The starting design is an antibody Fv set against bacterial NADH-quinone oxidoreductase subunit F, possibly a single domain of that protein.

Target sequence: MTIKVCVGSSCHLKGSYDVIEKLKEVIDRYGVADKVELMASFCLGNCQNGVSATCDGELLSNLRPENVEEVFLRDVFPKLEK

Starting design: VH: QITLKESGPTLVKPTQTLTLTCTFSGFILSDGEEMESWIRQPPGKALEWLASIVTVDLKINNPSLKSRLTVTKDTSKNQVVLTMTNMDPVDTATYYCARDERSEGGDWRISIWGQGTLVTVSS VL: DIQMTQSPSSLSTSVGDRVTITCRASQDVSDDFAWYQQKPGKAPKLLIYAIDNLQSGVASRFSGSGSGTDFTFTISSLQPEDVATYFCQQQDGDTTTFGQGTKLEIK

Computed backbone of the complex, before any changes:
């Protein structure tokens, strides 16, 4: 499973690096580091409400440090259990 | 004053694996804020971006070369390393490492380049 | 894949002339768009970043403009030291690509 996080100019201003650090923490906390590859991307567009990211090519809700865990548990973690 | 220097073999045989190292001076690599890139230029041709690395484990790879490339960042050695498998004569090029910096407004720019190293792939 | 069409491929003109080089993307690209100068045997030198921002230490006769798919690089008054090859660069999604270059010469 591959999660790509935008590090383009707009997403940088919205805290892409803080989101990345939070994602690493959440992935480690739920013990799935061997199942999830975290990668970067250039501009993905669609970043009005936070940092743009995809999970296996599907767009996630815009990420912020405070919602990363919620979005991960809702939209990513269920795919890993399958 | 930040400088980047590419090092590695200048002659490689077809099918061999190329390993190039970019060593930073005047700056200490950290895990995250800036982006480092590998870019190559065949003689007389356009630049071709190979890969970028943001942290030790976040990468952006040229999709056409993805299966052949590995890029790692070793902050303890102040180095970024490119490994490229299954070399072919068409891979003959000058290989650059570069630092992509953010402007005050947050815009990416490749402002610092190494001098480049010519790698010839030939029998 | 995003294709970059840079034109002209070569240009020969006189000192003092205005020079215009264009890059066209096959689809919209981000504002992370740059222009480089490269002289033989040298690494590229950044001139313009983020479409229209002049890099520190670069002469004010260089400028950039554009948006979406169409981007323009201008030298307001050509100088002898401007003989070089010029490239655009775009960044979007999973890729960054460079234009094929414009070789600029003095008549």
């Amino acid at each position: 499973m591959t999660i790509k996080v935008c590090v383009g100019s707009s997403c940088h201003l919205k805290g892409s690096y803080d989101v990345i650090e939070k994602l690493k923490e959440v992935i480690d906390r739920y013990g799935v580091a061997d199942k999830v590859e975290l990668m970067a991307s250039f501009c993905l567009g669609n970043c009005q409400n936070g940092v743009s990211a995809t999970c296996d090519g599907e767009l996630l809700s815009n990420l912020r440090p405070e919602n990363v865990e919620e979005v991960f548990l809702r939209d990513v973690f269920p795919k890993l259990e399958k | 004053q930040i400088t980047l220097k590419e090092s590695g073999p200048t002659l490689v045989k077809p099918t061999q694996t190329l390993t190039l190292t970019c060593t930073f001076s005047g700056f200490i690599l950290s895990d995250g804020e800036e982006m480092e890139s590998w870019i190559r230029q065949p003689p007389g041709k356009a630049l071709e971006w190979l890969a970028s690395i943001v942290t030790v484990d976040l990468k952006i790879n040229n999709p056409s070369l993805k299966s052949r490339l590995t890029v790692t960042k070793d902050t303890s050695k102040n180095q970024v390393v490119l490994t490229m498998t299954n070399m072919d004569p068409v891979d003959t090029a000058t290989y650059y490492c570069a630092r992509d910096e953010r402007s005050e407004g947050g815009d990416w720019r490749i402002s610092i380049w190494g001098q480049g190293t010519l790698v010839t792939v030939s029998s | 894949d995003i294709q970059m069409t840079q034109s002209p491929s070569s240009l020969s003109t006189s000192v003092g002339d205005r020079v215009t080089i264009t890059c066209r993307a096959s689809q919209d690209v981000s504002d992370d768009f740059a222009w480089y100068q490269q002289k033989p045997g040298k690494a590229p030198k950044l001139l313009i970043y983020a479409i229209d921002n002049l890099q520190s230490g670069v002469a004010s006769r260089f400028s950039g403009s554009g948006s979406g798919t169409d981007f323009t690089f201008t030298i307001s008054s050509l100088q002898p030291e401007d003989v070089a090859t010029y490239f655009c660069q775009q960044q979007d999604g999973d890729t960054t690509t460079f234009g094929q270059g414009t070789k600029l010469e003095i008549k």

All structures and binding effects here are computed, not measured. Numbering runs sequentially along each chain, and binder residues are marked VH or VL.

Target F42 lies among VH M35, W49 and I60 and VL Q91 and T96. Nearby, VH L58 covers target I20, L38, M39 and A40, while VH V54 meets target V7. Main-chain hydrogen bonds join VH K59 to target A40, and VL G93 to target F42 and C43. VH R102, G106 and W108, with VL D32, engage the target between V7 and H12. Salt bridges link VH D57 to target K24 and VL D94 to target K4.

Each variant is built on the best design so far, called the template.

## Variant 1: VH I60F/VL Q91V

The predicted interaction with the target suffers in the VH I60F/VL Q91V variant. Both new side chains still touch target F42, but VH F60 loses the isoleucine's contact with target S41, which now hydrogen-bonds to VL D94. The site around target F42 may depend more on shape than on added hydrophobicity, although neither mutation is tested alone.

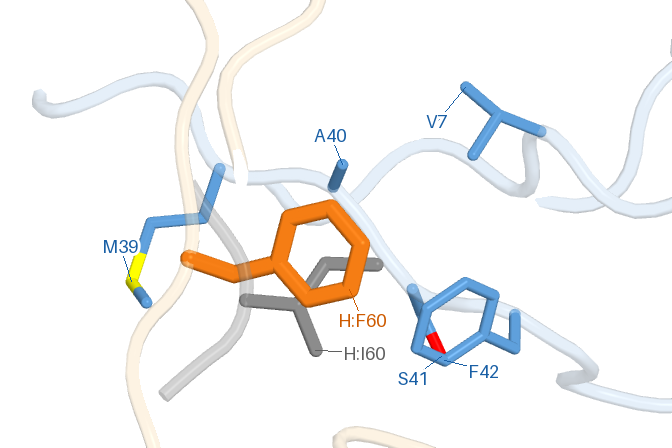
VH I60F beside target A40, S41 and F42, with the old side chain gray, the new one orange and target residues blue. Dashes in these pictures mark polar contacts in a single prediction; the text counts only contacts that most of the models share.

## Variant 2: VH E34V/R102N

Modelled with the target, VH E34V/R102N appears to be a weaker binder. In CDR-H3, VH R102 lies against target H12 and hydrogen-bonds to it and to the target V7 backbone, whereas the shorter asparagine hardly reaches H12. The main-chain bond between VH K59 and target A40 also disappears. These losses plausibly explain the result, though VH 34, which has no steady target contact, could act indirectly.

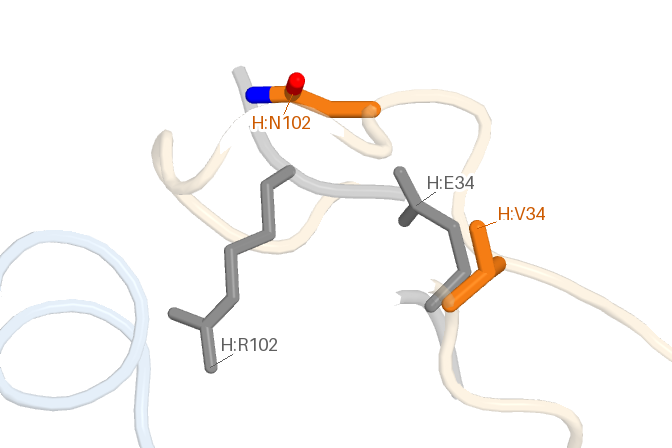
VH E34V/R102N, with the old binder laid onto the new pose and no target residue near enough to draw.

## Variant 3: VH L58D/VL T96R

According to the prediction, VH L58D/VL T96R binds far worse than the template. No reliable pose emerges, so only the old contacts offer clues. VH L58 covers the hydrophobic patch around target I20 and L38, and VL T96 flanks target F42. Burying a charge at either site would probably cost hydration with little in return.

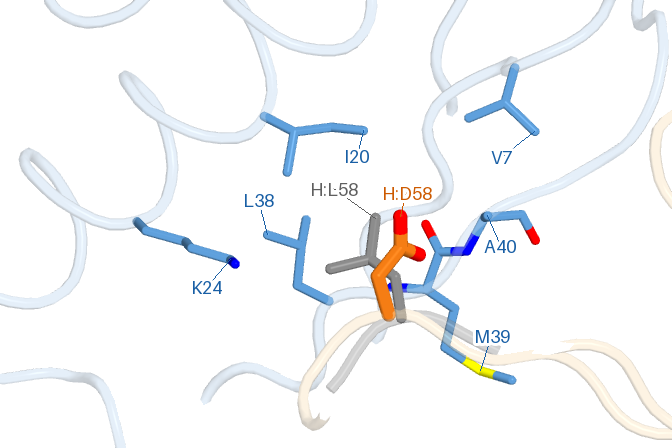
VH L58D, laid onto the earlier design's pose, near target I20, L38, M39 and A40.

## Variant 4: VH K59W/VL S30L

Compared with the template, VH K59W/VL S30L is predicted to reduce affinity. VH W59 keeps the main-chain bond to target A40, and VL L30 touches target C43 as the serine does. The larger side chains find no new partners, and the contacts do not explain the decline.

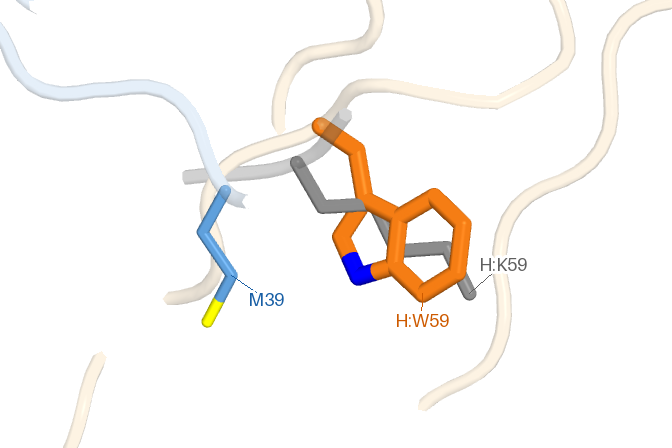
VH K59W beside target M39.

## Variant 5: VH E33A/G105T

VH E33A/G105T seems not to matter for predicted binding. VH A33 forms a backbone hydrogen bond to target Y17, which the glutamate only grazes, and VH 105 stays marginal to target L13. Meanwhile VH W108 loses its packing against target G8 and its backbone bond to target S9. Gain and loss may cancel, and the starting design remains the template.

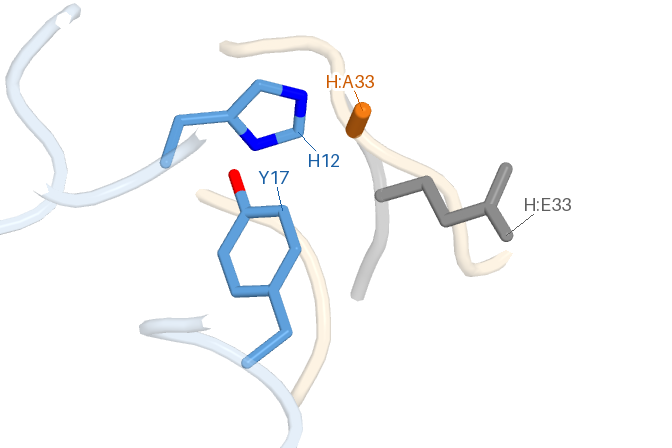
VH E33A near target H12 and Y17.

## Variant 6: VH G32R/VL D92Y

Introducing VH G32R/VL D92Y increases the computed affinity. In CDR-L3, VL D92 only skims target F42 and C43, whereas the tyrosine rests against target C43 and L44. VH R32 lightly touches target Y17 and D18, and VH D57 gains packing with target K24. An aromatic ring suits the nonpolar loop residues better than a carboxylate and is a plausible source of the gain, but it is not isolated. Both mutations enter the template.

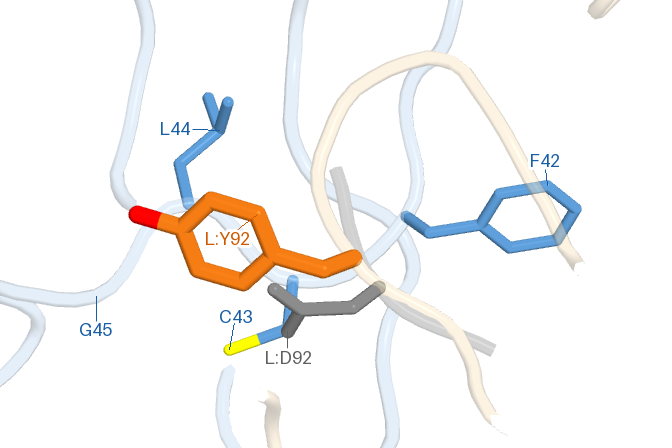
VL D92Y beside target F42, C43, L44 and G45.

## Variant 7: VH R102I/VL D32H

The modelled interaction suffers with VH R102I/VL D32H. VH I102 touches target L13 but gives up the arginine's bonds to target V7 and H12. VL H32 meets target C43, abandoning the aspartate's bonds to the side chain and backbone of target S9. VH W108 also loses its bond to that serine, and packing lapses between VH E33 and target Y17 and between VH D57 and target K24. The thinner polar network probably matters, but either mutation could be responsible.

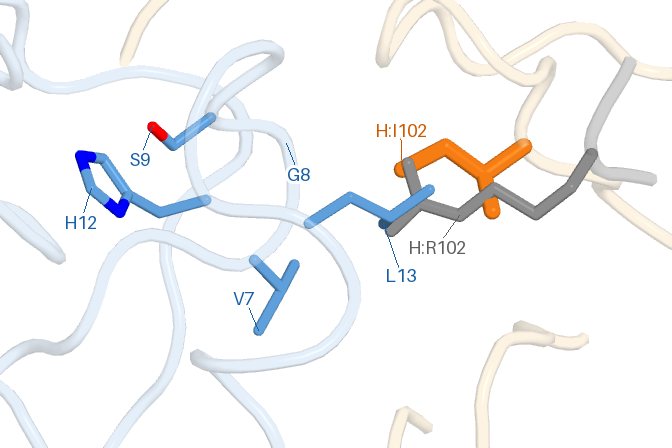
VH R102I near target V7, S9, H12 and L13.

## Variant 8: VH E33M/W108Y

In the modelled complex, VH E33M/W108Y is seemingly no different as a binder. VH Y108 preserves the tryptophan's bonds to target V7 and S9 and its packing against G8, suggesting that another aromatic hydrogen-bond donor can serve here. VH M33 reaches beyond target Y17 to V7 and I20, but VH T55 loses contact with that tyrosine. Neither mutation is kept.

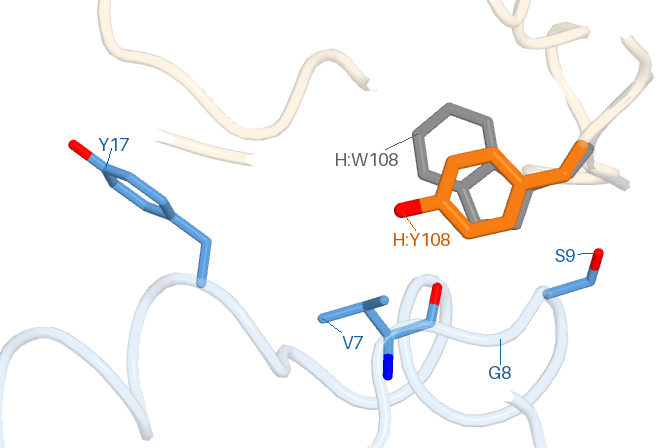
VH W108Y near target V7, G8, S9 and Y17.

## Variant 9: VH T55A/V56L

The prediction has VH T55A/V56L binding better than the template. In CDR-H2, VH V56 has no steady partner, but leucine reaches I20, E21 and K24 on the target helix, and its backbone hydrogen-bonds to K24. VH A55 retains contact with target Y17. VH D57 loses both its packing and its salt bridge with target K24, so the broader coverage of the helix appears to outweigh an ion pair. Both mutations are carried forward.

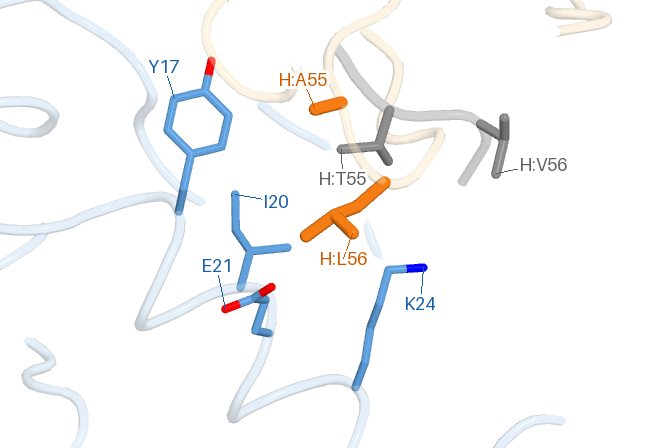
VH T55A/V56L near target Y17, I20, E21 and K24, with the old binder laid onto the new pose.

## Variant 10: VH E33R/G106K

Relative to the template, VH E33R/G106K is predicted to preserve affinity. Before and after, VH 33 only brushes target H12 and Y17, and VH 106 only brushes target S9 and H12. The new positive charges probably remain in solvent, and the template stands.

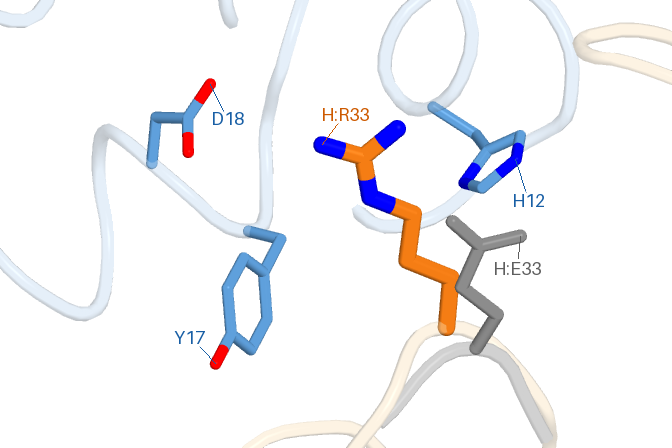
VH E33R near target H12, Y17 and D18.

## Variant 11: VH E33R/D107L

VH E33R/D107L appears to make little difference to computed binding. VH R33 approaches target Y17 and D18 without forming a salt bridge, and VH L107 is as peripheral to target S9 as the aspartate. Charge seems to count for little at such loose contacts, and neither mutation is retained.

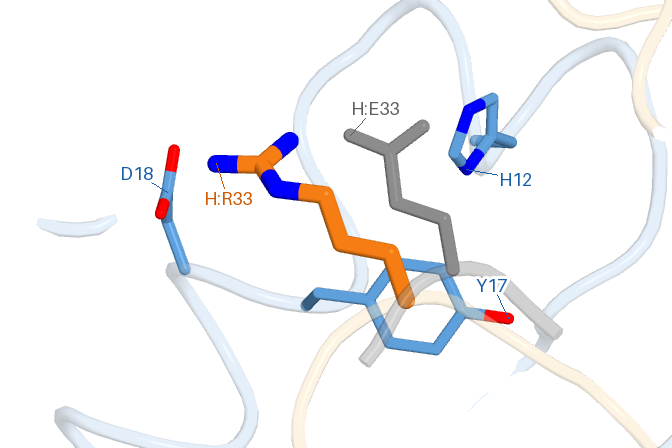
VH E33R in this variant, with target H12, Y17 and D18.

## Variant 12: VH S52W/V54E

Introducing VH S52W/V54E sharply decreases predicted affinity. VH S52 lies at the fringe of target F42, while the much larger tryptophan contacts target V7. That valine is the former partner of VH V54, whose glutamate replacement lies against target Y17 instead. Crowding, a carboxylate in nonpolar surroundings, or both may account for the loss.

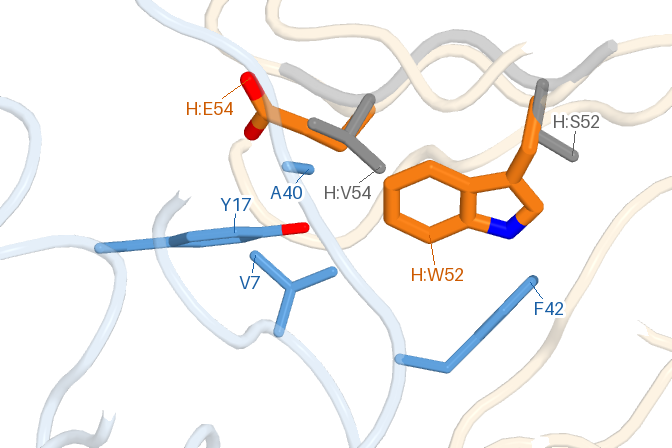
VH S52W/V54E among target V7, Y17, A40 and F42.

## Variant 13: VH R32Y/E33D

The predicted interaction is essentially unaffected by VH R32Y/E33D. VH Y32 replaces a glancing contact with target Y17 by a hydrogen bond to target E21, VH D33 remains peripheral, and VH W108 adds packing against target S9. A hydrogen bond at the rim may gain little because water competes for it. The template is unchanged.

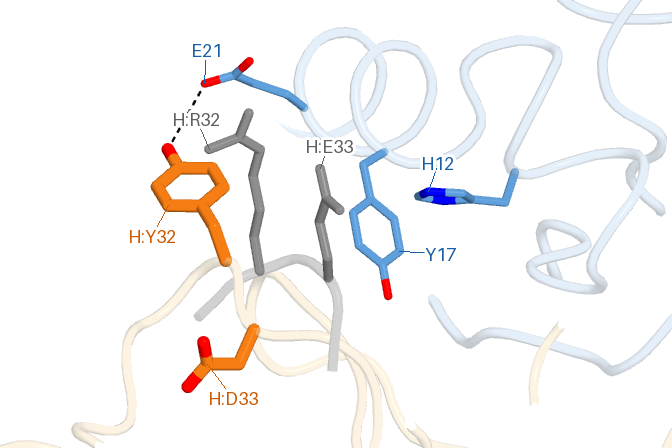
VH R32Y/E33D near target H12, Y17 and E21.

## Variant 14: VH R32F/R102T

Modelled in complex, VH R32F/R102T seems to bind about as well as the template. VH F32 settles against target E21, and VH T102 keeps the packing with target H12 while losing the hydrogen bond. VH V54 and W108 gain contacts with target Y17 and S9, respectively. Arginine at VH 102 thus appears replaceable in this setting, though the pair is not adopted.

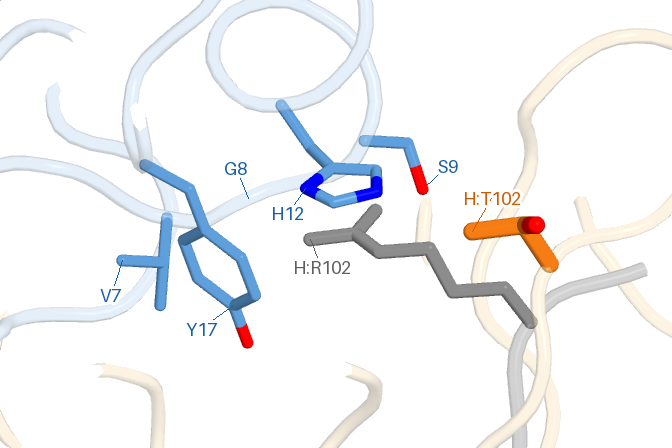
VH R102T near target V7, G8, S9, H12 and Y17.

## Variant 15: VH E33D/R102I

According to the prediction, VH E33D/R102I binds better than the template. VH I102 lies against target H12, VH D33 supplies a hydrogen bond to it in place of the arginine's, and VH W108 gains packing with target S9. Two residues now seem to share the arginine's work.

Neither mutation earns the credit alone: VH E33D also occurs in neutral variant 13, and VH R102I in unfavorable variant 7, where the template differs and VL D32 is replaced. Both are kept.

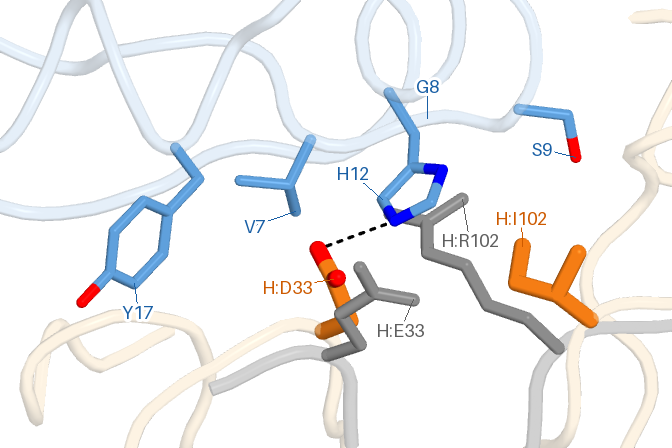
VH E33D/R102I near target V7, G8, S9, H12 and Y17.

## The resulting design

Variant 15 is the best design overall. It carries VH G32R/E33D/T55A/V56L/R102I and VL D92Y, has a confidently modelled interface, and is predicted to bind far better than the starting design. In this complex VH R32 also forms a salt bridge with target D18, and VL Y92 hydrogen-bonds to the target L44 backbone.

Final design: VH: QITLKESGPTLVKPTQTLTLTCTFSGFILSDRDEMESWIRQPPGKALEWLASIVALDLKINNPSLKSRLTVTKDTSKNQVVLTMTNMDPVDTATYYCARDEISEGGDWRISIWGQGTLVTVSS VL: DIQMTQSPSSLSTSVGDRVTITCRASQDVSDDFAWYQQKPGKAPKLLIYAIDNLQSGVASRFSGSGSGTDFTFTISSLQPEDVATYFCQQQYGDTTTFGQGTKLEIK

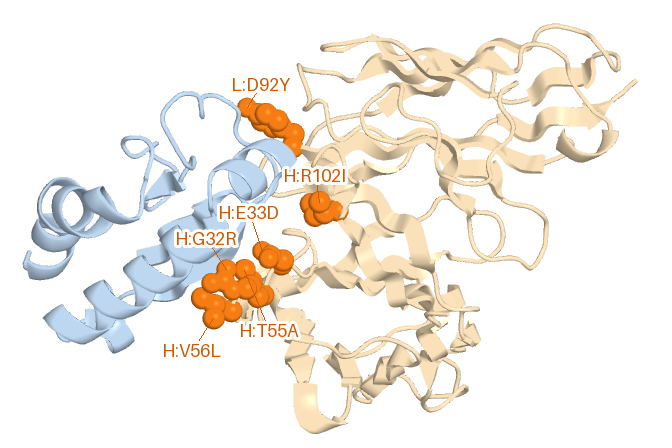
The whole final complex, with the target pale blue, the binder pale orange and side chains that differ from the start as orange spheres.

The predictions favor a snug, uncharged core: VH W49 and I60 and VL Q91 and T96 around target F42, VH L58 over the patch at target I20 and L38, and VH V54 against target V7. The improved designs extend this core with leucine at VH 56 along the target helix and tyrosine at VL 92 against target C43 and L44, although each arrives with a second mutation.

Among polar contacts, the favored designs keep the main-chain bonds of VH K59 and VL G93, the salt bridge from VL D94 to target K4, and the bonds from VL D32 to target S9. VH 108 accepts either tryptophan or tyrosine. Target H12 seems best served by packing from VH I102 together with a hydrogen bond from VH D33.

The combinations most to avoid put charge at VH 58 and VL 96, or bulk at VH 52 with charge at VH 54. Changing charge at the loosely engaged rim, without a definite partner, brings no predicted benefit.